# Mutating a minibinder against ribosomal protein uS8

The target was the bacterial small ribosomal subunit protein uS8.

Target sequence: MSLTDPIADGLTMIRNANRVKKDRLDIPASAMMTQILKVLKQEKFIHEYRLIEDKKQGILRVYLKKAGEPSRPIVRIMRVSRPGLRIYTHQENIPTVLSGLGVCVLSTSQGVLSGAEAKRRNVGGEVLLKVW

Starting binder sequence: GRREAIKRFYEALLKFFGDEVKGLDPNQVVRAVLQLKYLLENGSEARRRVVEEFLKKFYPEFTDLLKAIEQ

The predicted pose of the binder on its target:
Amino acid sequence: MSLTDPIADGLTMIRNANRVKKDRLDIPASAMMTQILKVLKQEKFIHEYRLIEDKKQGILRVYLKKAGEPSRPIVRIMRVSRPGLRIYTHQENIPTVLSGLGVCVLSTSQGVLSGAEAKRRNVGGEVLLKVW
Amino acid sequence: GRREAIKRFYEALLKFFGDEVKGLDPNQVVRAVLQLKYLLENGSEARRRVVEEFLKKFYPEFTDLLKAIEQ
């Protein structure tokens, strides 16, 4: 199709790496993916990420779990807003994921935030993804 | 056995959380029980409270699966 969705592509790469039990993966760097990964790390859904500069846009190396640990923090990660159907919410309607066990990630006027942080700052935005 | 424990835990997740957990495969169910264990020990107060509410109803299913994966 003609619609491009770099966020969906990155999440698919993460999902595929998690399914085949890789401990890490590389995705094309971008400001949006970096901000999403920052939230995922803060919420403990990934262990770490690093920007590796090359002579192009760079790569984001994502560490899905600590070496030696049996659990993988991501059970399910889902794209919500898509180029074909954008999903926006006001701060009072920010979705709750699994009664609070999971997290939604929003693109807001104050940056990419977790749903909880967006609520604390009284901002709404585009619902990029849900994870748990 | 392990498959039975996975099935029972999945059914517990479905009863408690509803459609958001529908369609989990066995590997995802195992990841979920490990995630709940992690959150009970290391999660924020809000997340820990949700896990505790789940466990009030489904503690046997939780412990049975944890035992099954450790063997």
């Amino acid at each position: 199709m003609s619609l491009t969705d770099p966020i969906a592509d990155g999440l698919t790469m993460i999902r595929n790496a998690n399914r085949v039990k890789k401990d890490r993966l590389d995705i094309p760097a971008s400001a949006m993916m970096t901000q999403i990964l920052k939230v995922l790390k803060q919420e403990k859904f990934i262990h770490e990420y690093r920007l590796i500069e090359d002579k192009k846009q760079g790569i984001l190396r994502v560490y899905l779990k600590k070496a030696g640990e049996p659990s993988r923090p991501i059970v399910r990660i889902m794209r919500v807003s898509r180029p074909g159907l954008r999903i926006y919410t006001h701060q009072e309607n920010i979705p709750t994921v699994l009664s609070g066990l999971g997290v939604c990630v929003l693109s807001t006027s104050q940056g990419v935030l977790s749903g909880a942080e967006a609520k604390r700052r009284n901002v709404g935005g585009e619902v990029l993804l849900k994870v748990w | 056995g392990r498959r039975e424990a996975i099935k029972r835990f999945y059914e517990a997740l479905l009863k408690f959380f509803g459609d958001e957990v529908k369609g989990l495969d066995p590997n995802q169910v195992v990841r979920a029980v490990l995630q709940l264990k992690y959150l009970l020990e290391n999660g924020s107060e809000a997340r820990r409270r949700v896990v505790e509410e789940f466990l009030k109803k489904f503690y046997p299913e939780f412990t049975d699966l944890l035992k099954a994966i450790e063997q």

All structures and binding changes described here were predicted by computation, and none was measured.

## Step 1: F17→L and G23→S

The binder's F17, in helix 1, rested against target L98 and L101, while loop residue G23 grazed target R76. Predicted affinity after the two mutations fell sharply from that of the starting binder, which remained the working design. No reliable binding pose emerged. Leucine may have covered the target's leucines less well, or the loop may have needed glycine's flexibility.

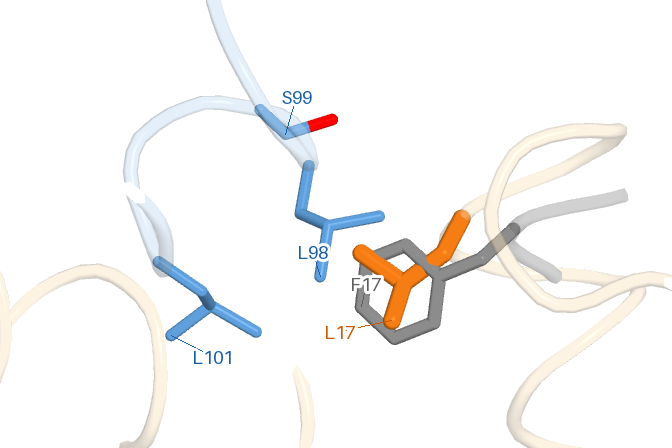
F17→L near target L98, S99 and L101, with the old side chain gray, the new one orange and target residues blue. Dashes in these pictures mark polar contacts in a single prediction; only those that persist from model to model count as bonds in the text.

## Step 2: R31→Q

In helix 2, the binder's R31 lay against target R72 and hydrogen-bonded to the backbone of I74. The computed verdict was a greatly improved binder, and it became the working design. Q31 kept the R72 contact without the hydrogen bond. Binder L36 now reached target L101, and binder Y38 reached E69 and S71. Removing a positive charge beside an arginine probably eased repulsion and let the helix settle.

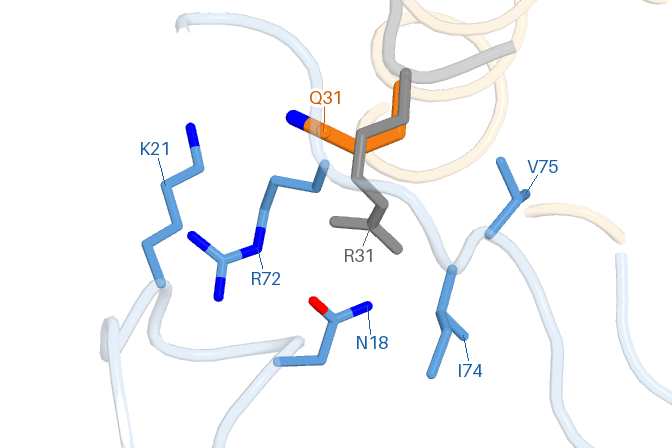
R31→Q with target residues including R72, I74 and V75.

## Step 3: E20→M and L36→P

Binder loop residue E20 touched target L98, hydrogen-bonded to its backbone, and used its own backbone to bond with R76. Binder L36, in helix 2, touched target L101. The pair read as a probable large loss in affinity and was dropped. The variant could not be placed with confidence. Proline disrupts helical hydrogen bonding, making it a natural suspect, though neither mutation was tested alone.

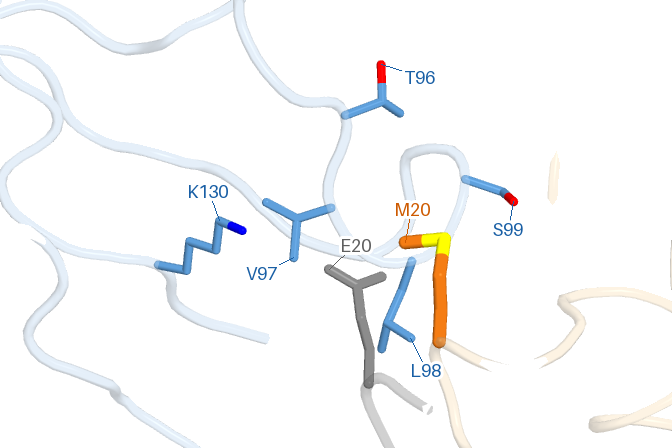
E20→M beside target T96, V97, L98, S99 and K130.

## Step 4: L39→F

The binder's L39, in helix 2, sat against target L101. With phenylalanine there, modelled binding moved neither clearly up nor down, so leucine stayed. The ring touched both F45 and L101, and binder R47 gained a salt bridge and hydrogen bond to target E43. However, binder L24, A32 and V50 each lost some packing, which may have cancelled the gains.

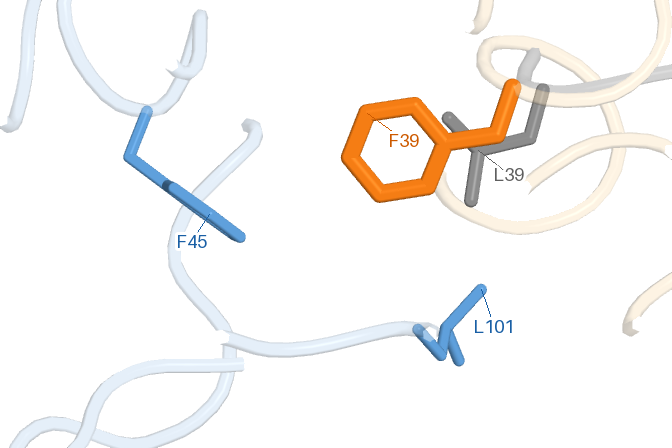
L39→F beside target F45 and L101.

## Step 5: K22→F and R47→L

The backbone of binder loop residue K22 hydrogen-bonded to target R76. Binder R47, in helix 3, touched target F45 and bonded to the backbone of L101. Together the mutations were a large predicted loss for binding and were discarded. Neither new residue held a steady contact, and binder V21, L24 and A32 lost packing. Leucine's side chain cannot donate a hydrogen bond, which could explain part of the loss.

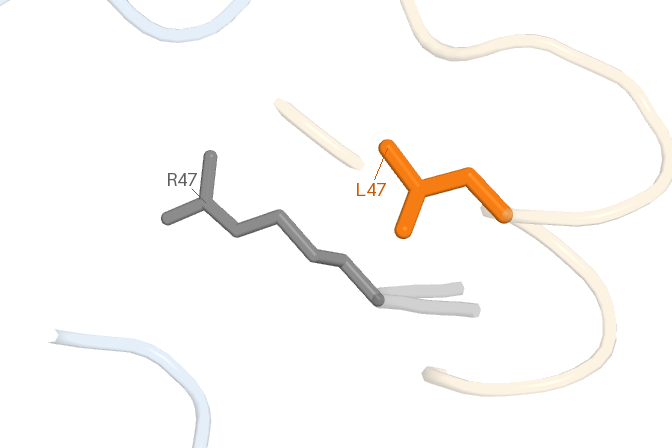
R47→L with the old binder laid onto the new pose and no target residue near enough to draw.

## Step 6: V21→W and L24→E

Both binder loop residues touched target W132, with V21 also meeting L98 and L24 meeting R76. Predicted affinity decreased steeply relative to the working design, which was retained. W21 lay against target V75 instead, E24 found no lasting partner, and binder E20 and Q28 lost hydrogen bonds to the target backbone. Added bulk, added charge or both probably displaced the loop from W132.

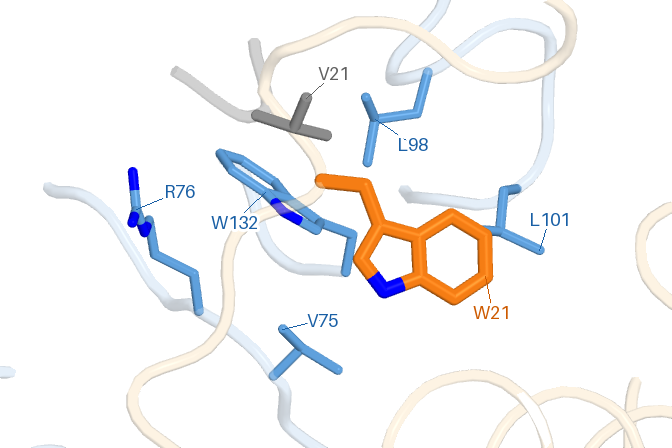
V21→W among target V75, R76, L98, L101 and W132.

## Step 7: L24→D and Q35→I

Binder L24 leaned on target R76 and W132, while Q35, in helix 2, touched target V75 and hydrogen-bonded to the backbone of P73. The prediction was a badly impaired binder, and neither mutation was kept. With no dependable pose, contacts could not explain the result. A short, charged aspartate may have been a poor substitute for leucine against tryptophan, and isoleucine could not supply glutamine's side-chain hydrogen bond.

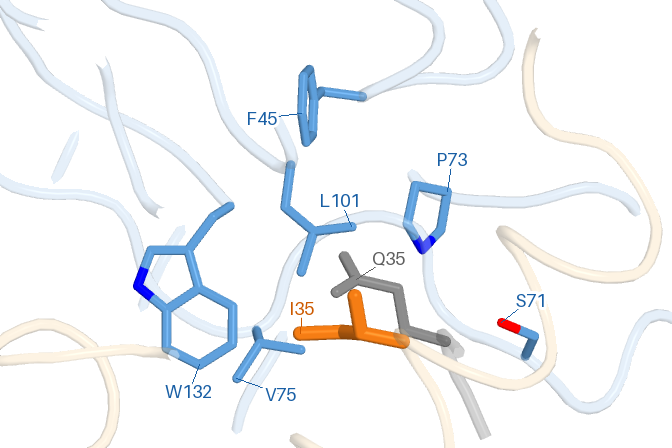
Q35→I, with the variant laid onto the earlier design's pose, near target residues including P73, V75 and W132.

## Step 8: Q28→I and A32→F

Both residues faced target V75 from binder helix 2, Q28 bonding to its backbone and A32 nestling against it. The likely result was a loss in affinity, so the working design stood. I28 only brushed V75, while F32 reached L98, L101 and W132. Binder V21 lost its hold on L98 and W132, and E20 lost its bond to R76. The new ring seemed to compete for surface that the binder's own loop already covered.

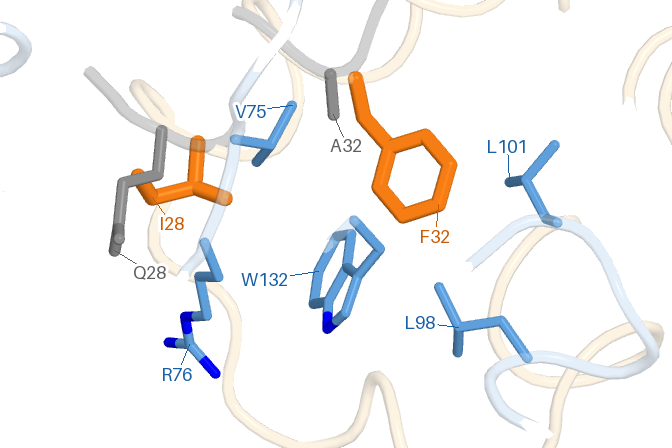
A32→F and Q28→I with target V75, R76, L98, L101 and W132.

## Step 9: L24→E and Q31→I

In the working design, L24 contacted target R76 and W132, and Q31 contacted target R72. Modelled binding moved far downward, and the pair was rejected. E24 formed a salt bridge with R76 but left W132, I31 shifted to V75, and binder V50 lost target S99. The salt bridge may have been poor compensation for nonpolar packing, although I31 could also have contributed.

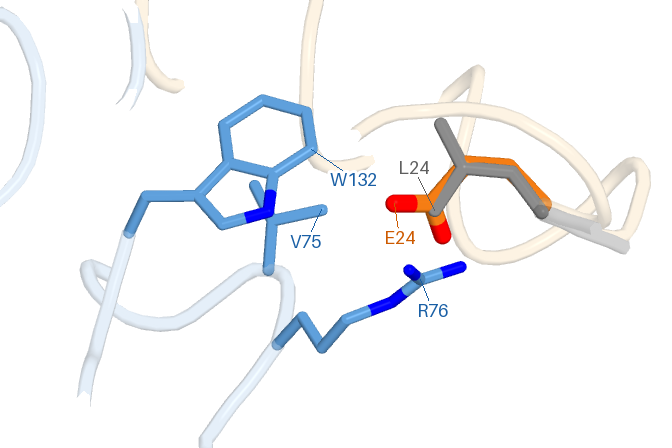
L24→E beside target V75, R76 and W132.

## Step 10: L24→R

This step changed only binder L24, the loop's contact with target R76 and W132. Arginine was a large loss for predicted binding, and leucine stayed. No trustworthy pose was found. Repulsion from R76 was plausible, but variants with negative charges here had also fared badly. The simplest shared explanation was that the site beside W132 needed a nonpolar side chain.

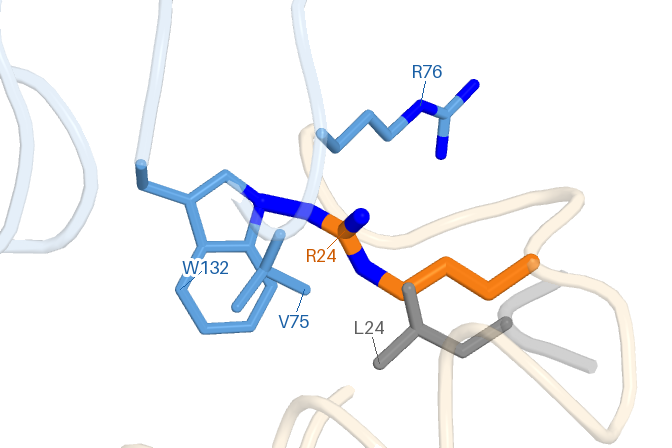
L24→R beside target V75, R76 and W132.

## Step 11: G23→D and L24→I

In the binder loop, G23 skimmed target R76 and L24 lay against R76 and W132. Computed affinity decreased, leaving the working design unchanged. Both new residues kept those contacts, but binder L36 and L39 lost target L101, and Y38 lost S71, despite new contacts from binder E20, R47 and V51. Replacing glycine or branching the side chain nearer the backbone may have reshaped the loop and shifted helix 2.

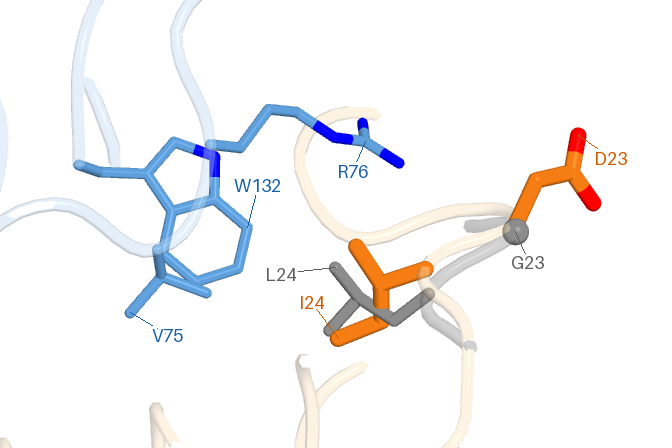
L24→I and G23→D near target V75, R76 and W132.

## Step 12: L34→F

The binder's L34, in helix 2, rested on target S71. The model judged the variant an impaired binder, and it was set aside. F34 scarcely reached S71, binder Y38 lost that residue, and binder A32 lost target V75. The rigid ring probably fitted this target loop less well than leucine did.

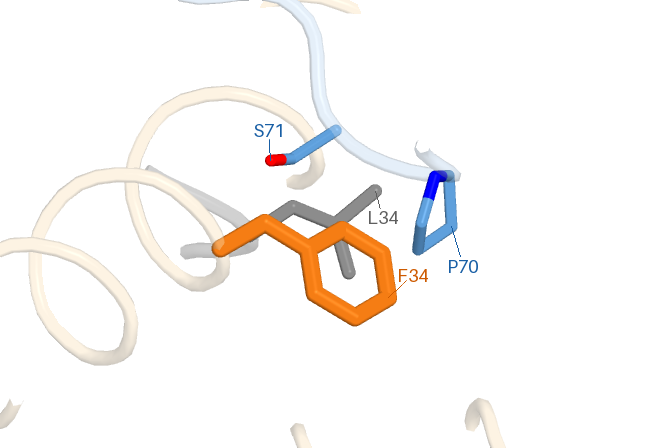
L34→F beside target P70 and S71.

## Step 13: N27→F and Q28→E

Early in binder helix 2, N27 made only glancing contact with target R19 and K21, and Q28 hydrogen-bonded to the backbone of V75. The pair read as a probable gain in affinity and entered the working design.

F27 lay against R19 and K21, while E28 packed against R76 and formed a salt bridge with it. Binder D25 gained a salt bridge to target R19, the loop's backbone bonding to R76 passed from E20 and K22 to G23, and binder L39 lost target L101. An aromatic ring against long basic side chains and an acid beside arginine were both plausible contributors, but this step did not separate them.

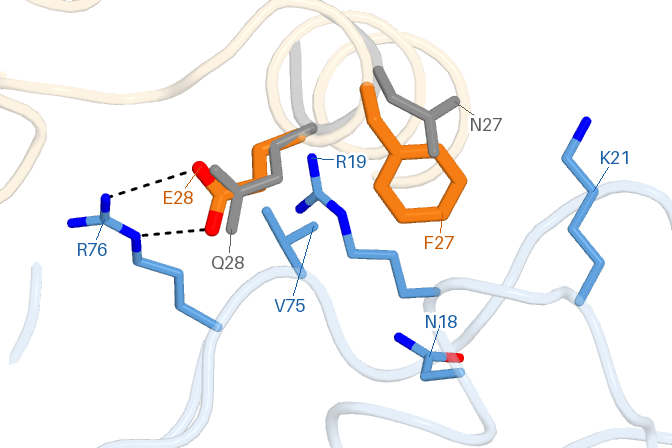
Q28→E and N27→F with target N18, R19, K21, V75 and R76.

## Step 14: F17→W and E28→Q

Binder F17 covered target L98 and L101, and E28 paired with target R76. Predicted binding stayed about level with the working design, so neither mutation was adopted. W17 kept the packing and added hydrogen bonds to S99 and the backbone of L98. Q28 returned to the backbone of V75, the loop resumed its earlier bonds to R76, and binder L39 regained L101. These gains may have offset the lost salt bridge, or both mutations may have mattered little.

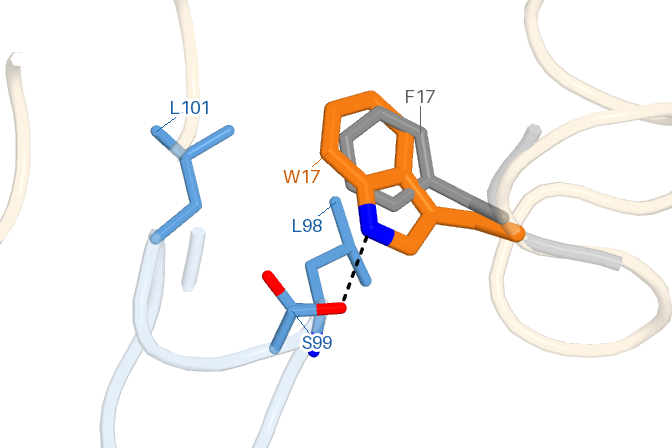
F17→W beside target L98, S99 and L101.

## Step 15: E20→F and V21→E

In the binder loop, E20 touched target L98 and bonded to its backbone, while V21 touched L98 and W132. The mutations were a predicted loss for binding and were not carried forward. F20 took over the packing on L98 and W132, and E21 made only a backbone hydrogen bond to R76. Binder L24 and E28 stopped packing against R76, and Y38 lost S71, though E28 gained V75. Swapping the acidic and nonpolar positions probably disturbed the loop's fit.

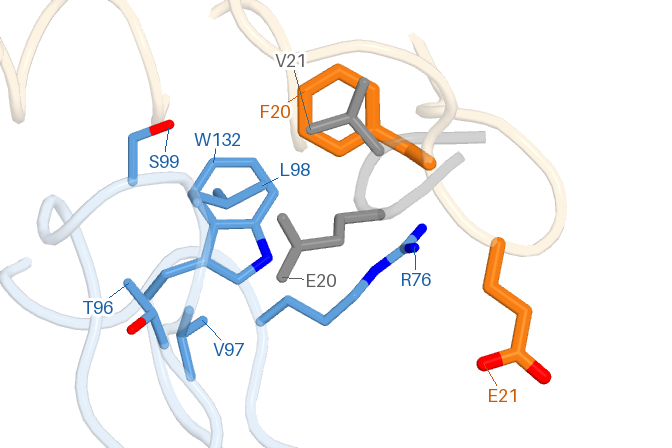
E20→F and V21→E near target residues including R76, L98 and W132.

## Step 16: Q35→M and R47→Q

Binder Q35, in helix 2, touched target V75 and bonded to the backbone of P73. Binder R47, in helix 3, touched target F45 and bonded to the backbone of L101. Predicted affinity increased, and the variant became the working design.

M35 spanned target P73, V75, L98 and W132, while Q47 touched L101 and bonded to the backbone of G100. Binder Q31 gained contacts with I74 and V75, and L34 with P73, although binder V21, F27 and L36 lost some packing. Flexible methionine seemed well suited to this nonpolar patch, and glutamine preserved hydrogen bonding from position 47. Neither could be credited alone.

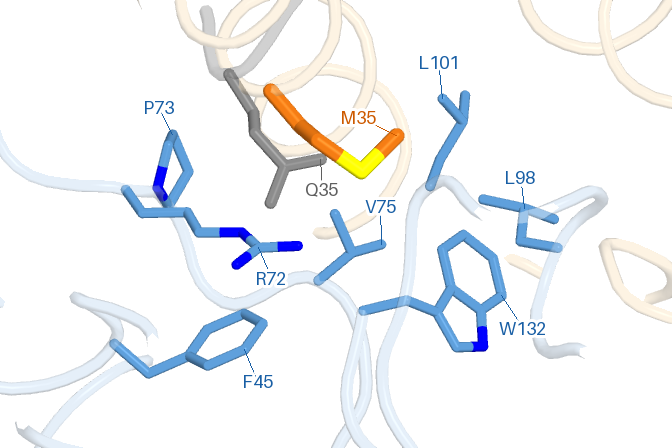
Q35→M among target residues including P73, V75, L98 and W132.

## The resulting design and what uS8 favored

The best design carried N27→F, Q28→E, R31→Q, Q35→M and R47→Q. It was predicted to bind far better than the starting binder, through a confidently modelled interface.

Final binder sequence: GRREAIKRFYEALLKFFGDEVKGLDPFEVVQAVLMLKYLLENGSEAQRRVVEEFLKKFYPEFTDLLKAIEQ

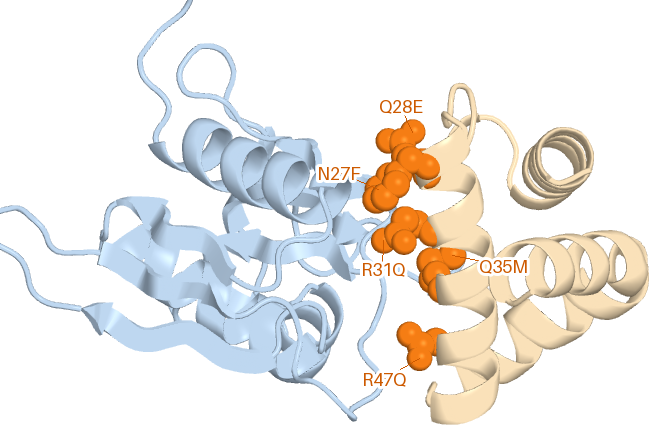
The whole final complex, with the target pale blue, the binder pale orange and side chains that differ from the start as orange spheres.

The predictions favored nonpolar cover for target V75, L98, L101 and W132. The binder supplied it with an aromatic ring at 17, valine at 21, leucine at 24, a small alanine at 32 and methionine at 35, supported by L39, V50 and V51. Binder L34 and Y38 lined the target loop from P70 to P73.

Around that center, the favored design met target R19 and R76 with acidic D25 and E28, aromatic F27 and the backbone of G23. Binder E20, Q31 and Q47 hydrogen-bonded to the target backbone. Neutral glutamine in place of arginine at 31, near target R72, was the only gain traced to a single mutation.

The predictions argued against charge at binder position 24 and phenylalanine at 34. Less certainly, because the mutations came in pairs, they disfavored large rings at 21 or 32, charge at 21, proline in helix 2, and a side chain at 47 that cannot form hydrogen bonds.